A tyrosine near the C terminus of the target, the flagellar assembly factor FliW from Peptostreptococcaceae, was the landmark of this site, offering a binder both an aromatic ring and an accessible backbone. The binder was a 115-residue nanobody. All structures and outcomes here were computed, and none was tested by experiment.

Target sequence: MKINTNYFGELEVDENEILEFEKGMLGFEELKKFVIIKDSDIFIEWLQSVEDTTSFAIMDPFVADNNYSFELPEKIMEQLDIKSKEDVMIRTVVIIPEDITKIRTNLQAPIVINAKLKKAIQIILDDSYPIRYEFYDKAGV

Starting nanobody: QLQLVESGGGLVQAGGSMRLSCAASRNLDILAAGWHRQAPGKQRELVAKIVLGLPDYADSVKGRFTISRDNTKNTVYLQMNSLKVEDTAVYYCAAMFYGDDETYWGQGTQVTVSS

Backbone model:
């Protein structure tokens, strides 16, 4: 199918790659269908709605914090029909500000994806997880 | 064991250009990389940094130096233009790779800018 995007123009999307969200993204609960668009030159990906031009910058949170962990609730495992941990993919929303050294990701609200069944849900963890985790200056290069 | 190998250093006239390369010995995607320099008697300083493909520079080199990476070659570059005598230093690369939580350092390459 063909979709129009703000950042990539018109894209042809394989319908088998469409992720179905149970409740949609926080603040965009009416949008249920997304695709992940990857740029091979950067680790930031785009969660692009197939229903409109809405998109979110996302990343693998373990890249930002290699100690990041949380227990996946049994109810969420059932909702996503997760049978093996290797089928689970985690992403978090990235905010890319004008000052790139202030780039940050929301570690409190991970997107949990069953990569085989193309099902996704965004969950909210407890308040010990940072909403604004800045990681640019934490890279030890 | 993963190694970073710098190349491209040497002697250059003030106002000239030079490109440094830093090649990784294994096929791993570069998550973050940096170029540092140390002049005699001075502390090592960050010159340029690229994190998730997004570059940032020290004020002293903005507009003159460009950091880049090529993950198909596992290589980080520093293009240095409009070189000044004060750019004379040993230049070191550092890199972090996807799937590895260690920072790797090269052995350094001398850059000498003559007037």
């Amino acid at each position: 199918m063909k979709i129009n995007t703000n950042y990539f123009g018109e894209l042809e999307v394989d319908e088998n790659e469409i992720l179905e969200f149970e409740k949609g993204m926080l603040g965009f609960e009416e949008l249920k269908k997304f695709v992940i668009i990857k740029d091979s030159d950067i680790f930031i990906e785009w969660l692009q709605s197939v229903e409109d031009t809405t998109s979110f910058a996302i990343m693998d949170p373990f890249v930002a914090d290699n100690n990041y962990s949380f227990e996946l609730p049994e109810k969420i495992m059932e909702q996503l029909d997760i049978k093996s941990k290797e089928d689970v993919m985690i992403r978090t929303v990235v905010i890319i500000p004008e000052d790139i050294t202030k780039i940050r990701t929301n570690l409190q609200a991970p997107i949990v994806i069953n990569a085989k069944l193309k099902k996704a849900i965004q969950i909210i963890l407890d308040d010990s997880y940072p909403i604004r985790y800045e990681f640019y200056d934490k890279a030890g290069v | 064991q993963l190694q970073l190998v710098e190349s491209g250093g040497g002697l250059v006239q003030a106002g000239g250009s030079m490109r440094l390369s830093c090649a990784a010995s294994r096929n791993l995607d570069i998550l973050a990389a940096g170029w540092h320099r140390q002049a005699p008697g001075k502390q090592r300083e960050l010159v340029a940094k690229i994190v998730l493909g997004l570059p940032d520079y020290a004020d002293s080199v903005k507009g003159r130096f460009t950091i880049s990476r090529d993950n198909t070659k596992n290589t980080v570059y520093l293009q240095m233009n409009s070189l000044k005598v004060e750019d004379t230093a040993v230049y070191y690369c550092a890199a972090m790779f996807y799937g590895d939580d260690e920072t790797y350092w090269g052995q350094g390459t001398q850059v000498t800018v003559s007037s």

Numbering ran sequentially along each chain, with no antibody scheme. At the start, nanobody CDR2 lay against that tyrosine, target Y136, while all three CDRs met the last target residue, V141. The loops also reached a hydrophobic patch around target F43 and V63. Each design was compared with its parent, the best sequence up to that point.

## Design 1: CDR2 and CDR3

The mutations were V51→L + P55→L + A94→D. Nanobody V51 had rested on target Y136 and A139, P55 had grazed target I100 and Y136, and A94 had met target V141. The design was predicted to bind far worse, and no reliable pose emerged. Placing a carboxylate beside a valine may have been costly, as may crowding the tyrosine with leucines.

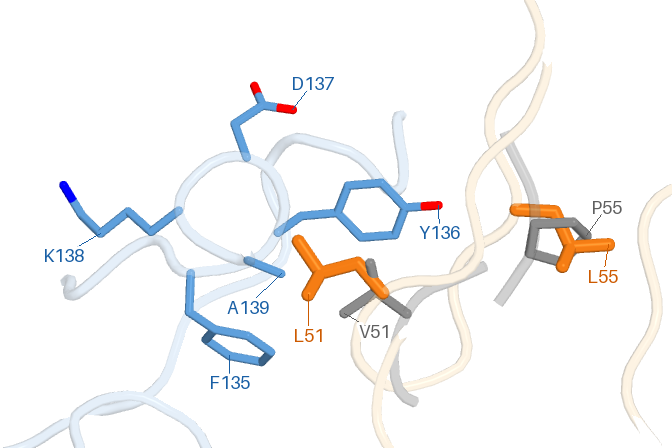
P55→L and V51→L are laid onto the parent's pose near target Y136 and A139, with old side chains gray, new ones orange and target residues blue. Only one of the repeated predictions is pictured each time, with dashes for its possible hydrogen bonds; the discussion ignores those that don't recur across predictions.

## Design 2: CDR1 and CDR3

D29→V + A94→Y replaced an aspartate lying against target F43 and the alanine next to target V141. This pair was predicted to bind worse than the parent. Its placement was too uncertain to reveal new contacts, though a tyrosine ring plausibly needed more room than the alanine had left.

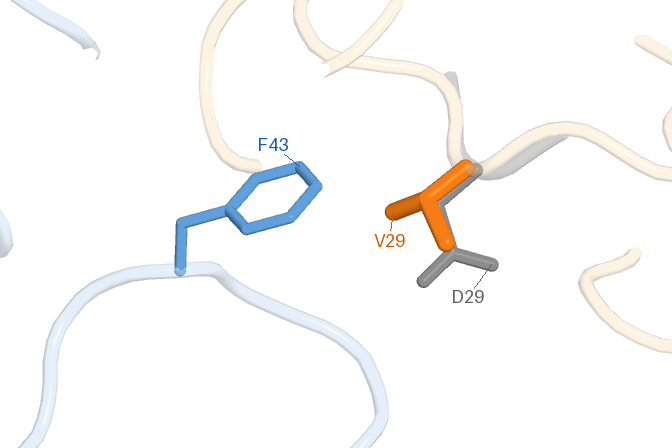
D29→V is overlaid on the parent's pose beside target F43.

## Design 3: all three loops

In A33→M + L52→M + T103→Y, the most connected of the old residues was L52, which had touched target F43, V63 and F135. Nanobody A33 had only brushed target V141, and T103 had hydrogen-bonded to the backbone of target G140. Predicted binding was worse, with no dependable complex to inspect. Losing the short threonine's well-placed hydroxyl was one possible cause.

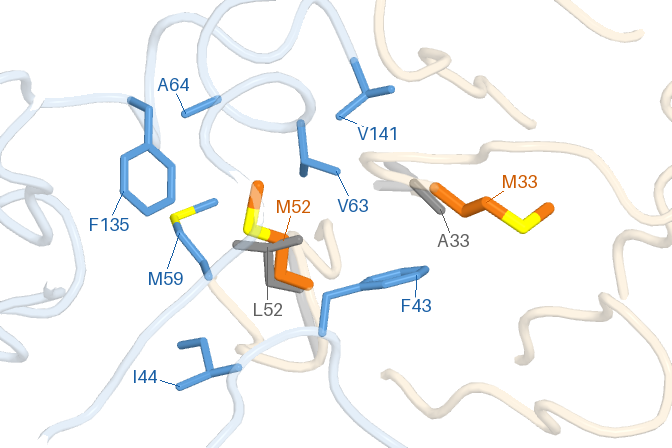
L52→M and A33→M appear on the parent's pose with target F43, V63, F135 and V141.

## Design 4: neighbors in CDR1

L31→P + A32→M changed a leucine that had covered target F43 and V63 and an alanine that had sat against target V141. The result was predicted to bind worse and could not be placed with confidence. Proline may have distorted the loop, or methionine may have been too long for the alanine's space.

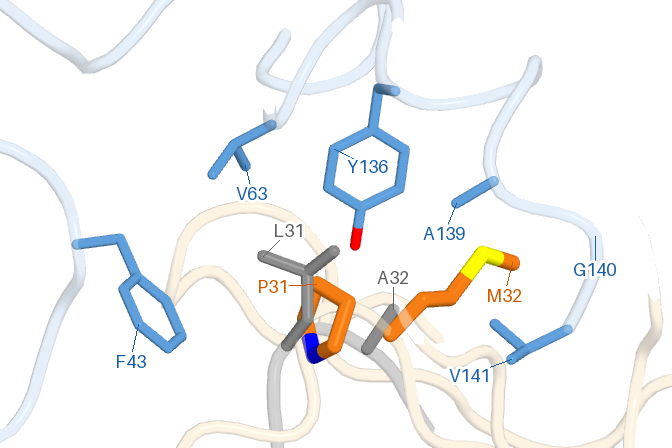
A32→M and L31→P are set onto the parent's pose near target F43, V63 and V141.

## Design 5: three tyrosines

I30→Y + L31→Y + I50→Y swapped aliphatic side chains for rings. Nanobody L31 had contacted target F43 and V63, whereas I30 had scarcely reached target F43, and I50 had scarcely reached target Y136. Binding was predicted to be far worse, and the pose was unresolved. The isoleucines may have supported the nanobody's own loops, but no single tyrosine could be blamed.

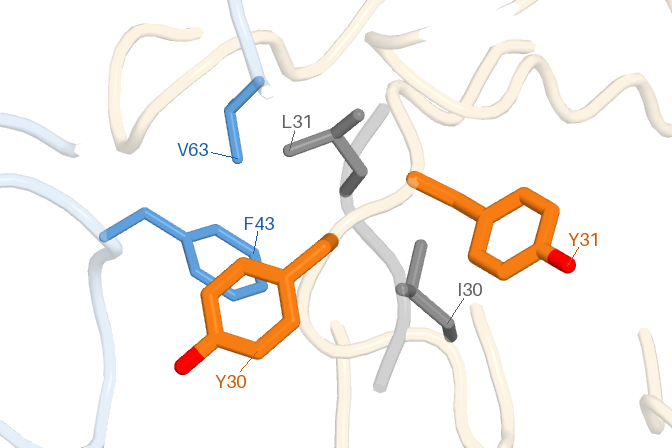
I30→Y and L31→Y are superimposed on the parent's pose by target F43 and V63.

## Design 6: polar side chains

Next came A33→T + V51→Q + A95→K. Both alanines had been marginal neighbors of target V141, and the valine had leaned on target Y136 and A139. The design was predicted to bind far worse, without a trustworthy arrangement of the chains. Larger, more polar groups probably fitted poorly into these nonpolar surroundings.

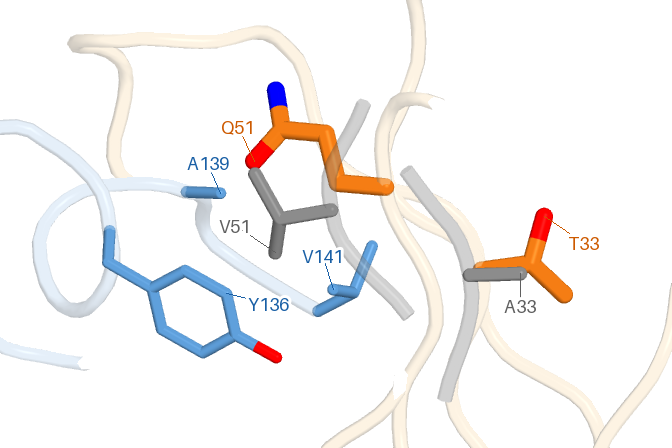
V51→Q and A33→T are shown on the parent's pose with target Y136, A139 and V141.

## Design 7: positions 49 and 94

K49→I + A94→F altered two residues that had touched target V141. The lysine had also lain along target Y136 and hydrogen-bonded to the target backbone there and at A139. This combination was predicted to bind far worse and gave no clear pose. Isoleucine could not supply side-chain hydrogen bonds, and phenylalanine, like the earlier replacements for A94, may have been too big.

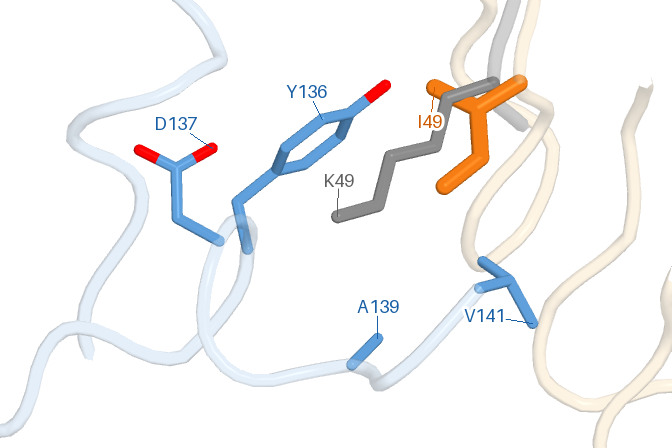
K49→I is laid onto the parent's pose among target Y136, D137, A139 and V141.

## Design 8: positions 31 and 98

L31→Y + Y98→V added a ring to CDR1 and took one from CDR3. The leucine had touched target F43 and V63, and the old tyrosine had touched target V63 while hydrogen-bonding to target D60. The design was predicted to bind better, and both mutations passed into the new parent.

Nanobody Y31 now lay against target V63, A64 and A139, while V98 kept the V63 contact without the hydrogen bond. Elsewhere, nanobody K49 gained packing against target A139 as V51 lost it, and nanobody T103 reached target V141. The new ring may have helped by bridging the hydrophobic patch and the target's tail, perhaps using room freed by the valine. L31→Y had also been part of design 5, so the accompanying mutations evidently mattered.

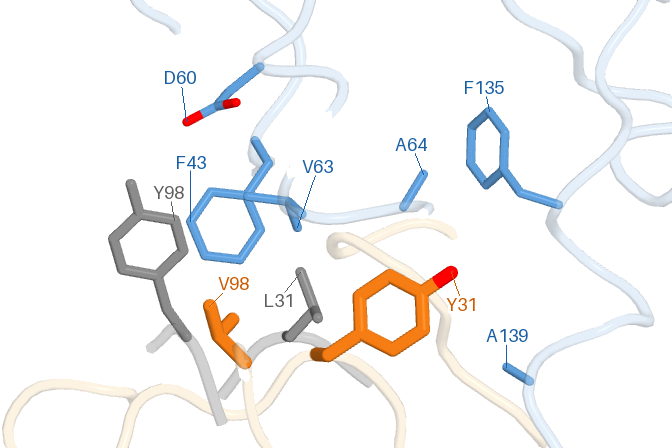
L31→Y and Y98→V are shown with target F43, D60, V63, A64 and A139.

## Design 9: charges in CDR1

Y31→R + A33→K replaced the ring spanning target V63, A64 and A139, along with the alanine at the edge of target V141. Against the new parent, predicted binding was far worse. No credible pose was found, possibly because these nonpolar residues offered little to compensate for burying positive charges.

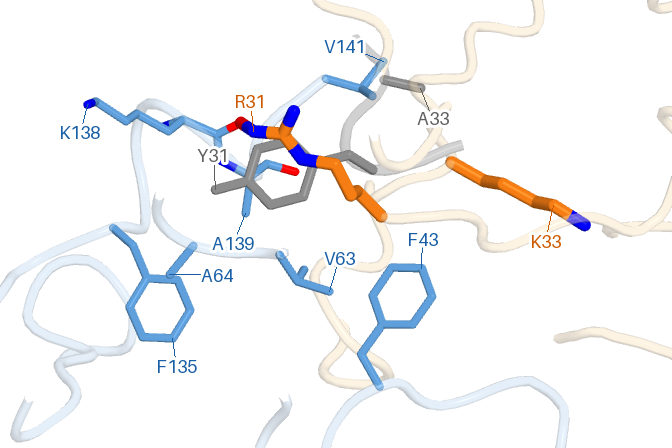
Y31→R and A33→K appear near target V63, A64, A139 and V141.

## Design 10: CDR1 and CDR2

G34→R + V51→I + L54→F enlarged three residues. The glycine had just reached target V141, and the valine had contacted target F135 and Y136. The leucine had touched target I42 and I100, with its backbone hydrogen-bonded to Y136. The design was predicted to bind far worse, leaving its contacts undetermined. Arginine in a glycine's space seemed a likely source of strain, although either CDR2 mutation could have contributed.

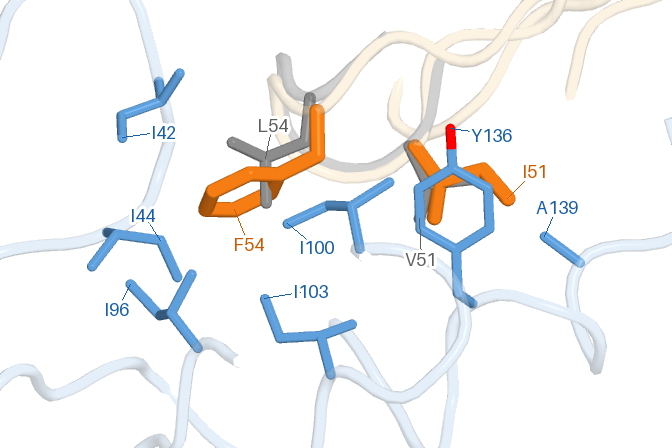
L54→F and V51→I are overlaid on the parent's pose near target I42, I100 and Y136.

## Design 11: rings and a proline

The mutations were V51→F + M96→P + V98→Y, the last restoring the starting residue. Nanobody V51 had met target F135 and Y136, M96 had stretched along target A139 to V141, and V98 had touched target V63. Far worse binding was predicted, with no settled pose. Phenylalanine may have crowded the target's tail, while proline may have bent CDR3 away from it.

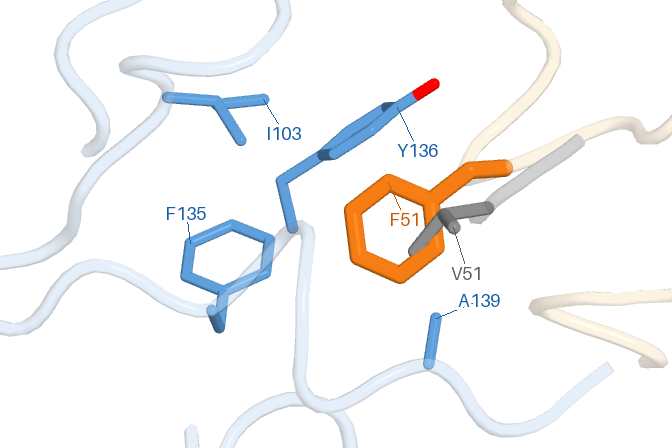
V51→F is shown beside target I103, F135, Y136 and A139.

## Design 12: positions 32, 50 and 56

Before A32→M + I50→P + D56→N, the alanine had contacted target V141 and the isoleucine had skimmed target Y136. The aspartate had held Y136 through packing and a backbone hydrogen bond. This design was predicted to bind far worse, and its position remained uncertain. Proline lacks an amide hydrogen and may have disrupted the strand leading into CDR2.

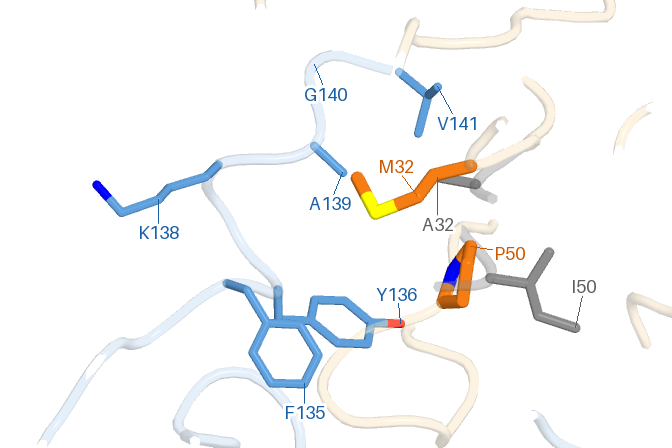
A32→M and I50→P are placed on the parent's pose near target Y136, A139 and V141.

## Design 13: positions 28, 52 and 96

L28→S + L52→V + M96→R changed a residue in each loop. Nanobody L28 had made no lasting target contact, L52 had sat against target F43, M59 and F135, and M96 had followed target A139, G140 and V141. The design was predicted to bind far better and became the parent, carrying all three mutations forward.

Nanobody R96 still touched target A139 and now hydrogen-bonded to the backbone of target K138 and A139. V52 nestled against target F43, I44 and F135, while S28 stayed out of steady contact. Nanobody K49 exchanged its bonds to the backbone of target Y136 and A139 for a salt bridge with target D137. Nanobody Y31 traded target A64 for F43, and V51 regained target A139.

Arginine plausibly suited the carbonyls exposed at the end of the target's short helix, and the compact valine may have allowed a closer fit. Neither effect was isolated, and serine could have helped indirectly through loop shape.

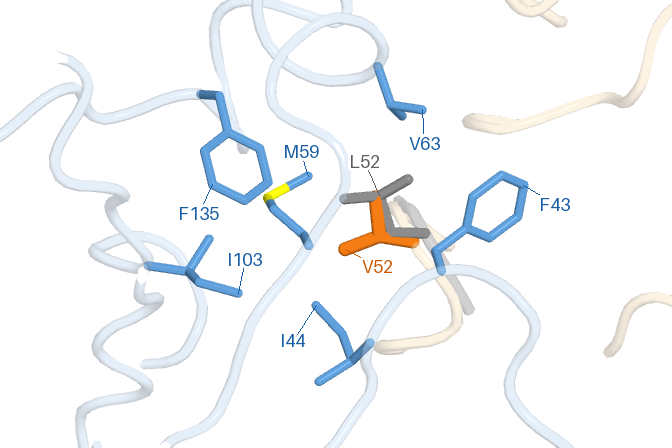
L52→V is shown among target F43, I44, M59 and F135.

## Design 14: a pair in CDR2

K49→Q + V51→L replaced the lysine that had paired with target D137 and touched Y136 and V141, plus the valine on target Y136 and A139. It was predicted to bind far worse. Nanobody Q49 hydrogen-bonded to target Y136 and the backbone of V141, and L51 contacted target F135, Y136 and A139. However, the salt bridge was gone, nanobody L54 and D56 lost their backbone bonds to target Y136, and A32 left target V141. The new side-chain contacts apparently could not make up for a loosened CDR2 backbone.

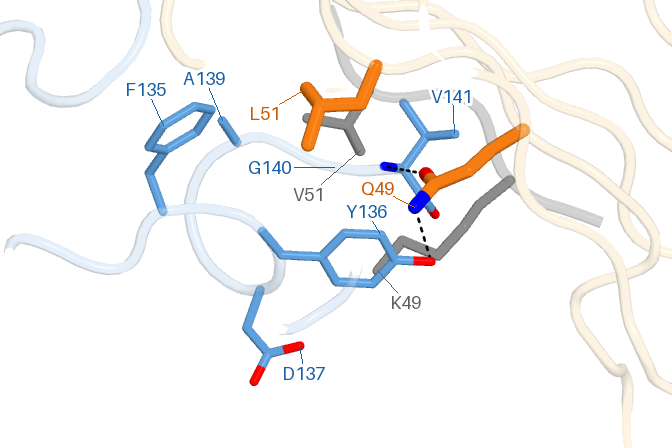
K49→Q and V51→L appear with target Y136, D137, A139 and V141.

## Design 15: positions 31 and 33

Y31→K + A33→V changed the ring on target F43 and V63 and the alanine bordering target V141. Predicted binding was far worse. Nanobody K31 nevertheless touched target F43, V63 and A139 and bonded to the V63 backbone, while V33 remained peripheral. Among other shifts, nanobody A32 moved from target V141 to G140, V52 lost target I44, and R96 lost its bond to target A139. These small displacements may have outweighed the gains.

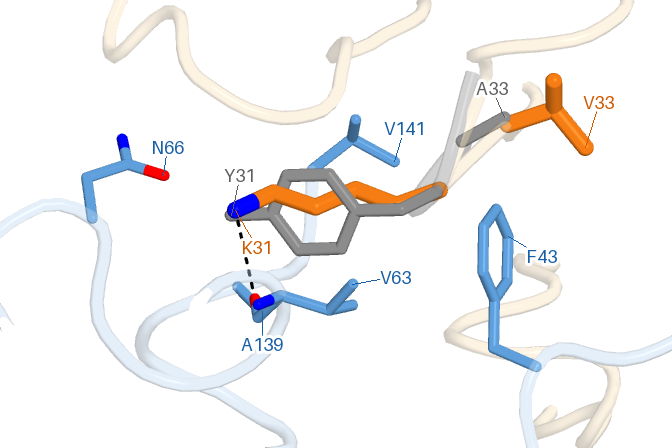
Y31→K and A33→V are shown near target F43, V63, A139 and V141.

## Design 16: two aromatic residues

In D29→F + A95→Y, the old aspartate had rested on target I42 and the alanine had hardly met target V141. The pair was predicted to bind far worse. F29 only grazed target F43, and Y95 only grazed V141. Nanobody Y31 slid from target F43 to A139, L54 reached target I100, and D101 replaced G99 as the hydrogen-bond partner of target N66. These exchanges did not explain so large a drop.

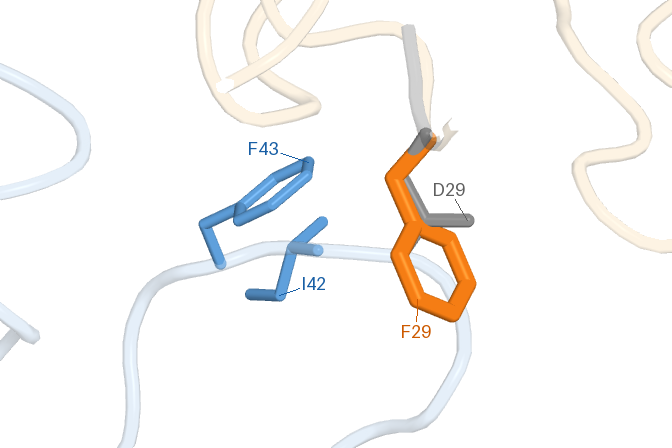
D29→F is shown beside target I42 and F43.

## Design 17: positions 49 and 96

K49→A + R96→I removed two positive charges. The lysine had formed the salt bridge to target D137 and touched Y136 and V141, and the arginine had bonded to the backbone of target K138 and A139. The design was predicted to bind far worse and yielded no reliable complex. Neither new side chain could donate a hydrogen bond, which probably left the target's tail poorly held.

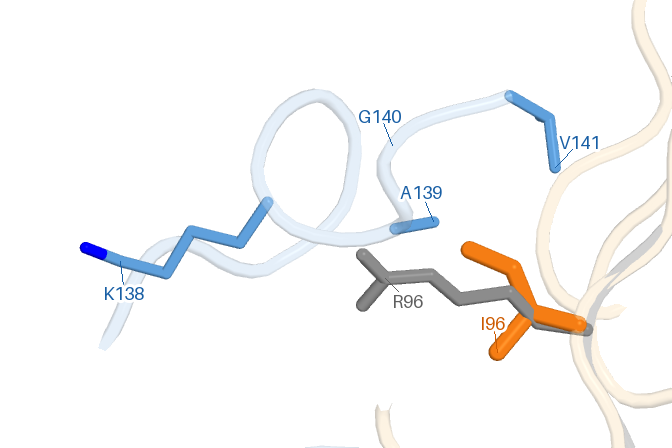
R96→I is laid onto the parent's pose along target K138, A139, G140 and V141.

## Design 18: positions 51, 56 and 101

V51→F + D56→K + D101→G altered the valine on target Y136 and A139, the aspartate whose backbone had bonded to Y136, and an aspartate lightly touching target N66 and N67. Binding was predicted to be far worse, and the new contacts could not be assigned. Extra bulk at nanobody position 51 was again a candidate, alongside the charge reversal at 56.

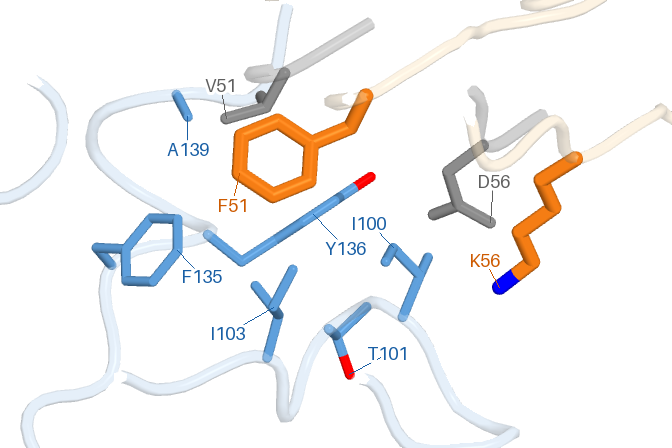
V51→F and D56→K appear near target I100, F135, Y136 and A139.

## What the predictions favored

Design 13 was the best overall and was predicted to bind far better than the start, with a confidently modelled interface. It carried L28→S + L31→Y + L52→V + M96→R + Y98→V.

Final nanobody: QLQLVESGGGLVQAGGSMRLSCAASRNSDIYAAGWHRQAPGKQRELVAKIVVGLPDYADSVKGRFTISRDNTKNTVYLQMNSLKVEDTAVYYCAARFVGDDETYWGQGTQVTVSS

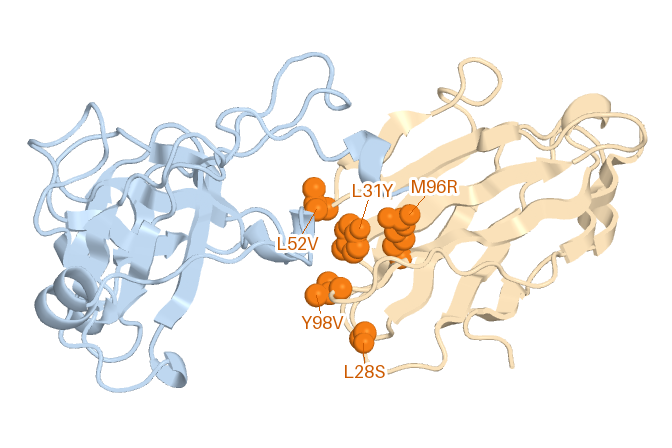
The whole final complex is shown with the target pale blue, the nanobody pale orange and the side chains that differ from the start as orange spheres.

The predictions favored a binder that held the target's tail, Y136 to V141, largely through backbone hydrogen bonds. The main chain of nanobody L54 and D56 bonded to target Y136, with a compact V51 alongside. Long, positive side chains suited nanobody positions 49 and 96, where lysine paired with target D137 and arginine reached the backbone of target K138 and A139. Nanobody T103 and H36 continued this hold at target G140 and V141, respectively.

At the hydrophobic patch formed by target F43, I44, V63 and F135, the favored combination was an aromatic residue at nanobody position 31 with small branched residues at 52 and 98.

The predictions disfavored designs that enlarged nanobody V51 or the small residues near target V141, namely nanobody A32, A33, G34, A94 and A95. They also disfavored those that replaced K49, put a positive charge at 31, or introduced proline at 31, 50 or 96. Because every design changed several residues, these preferences were better supported as combinations than as rules for any one position.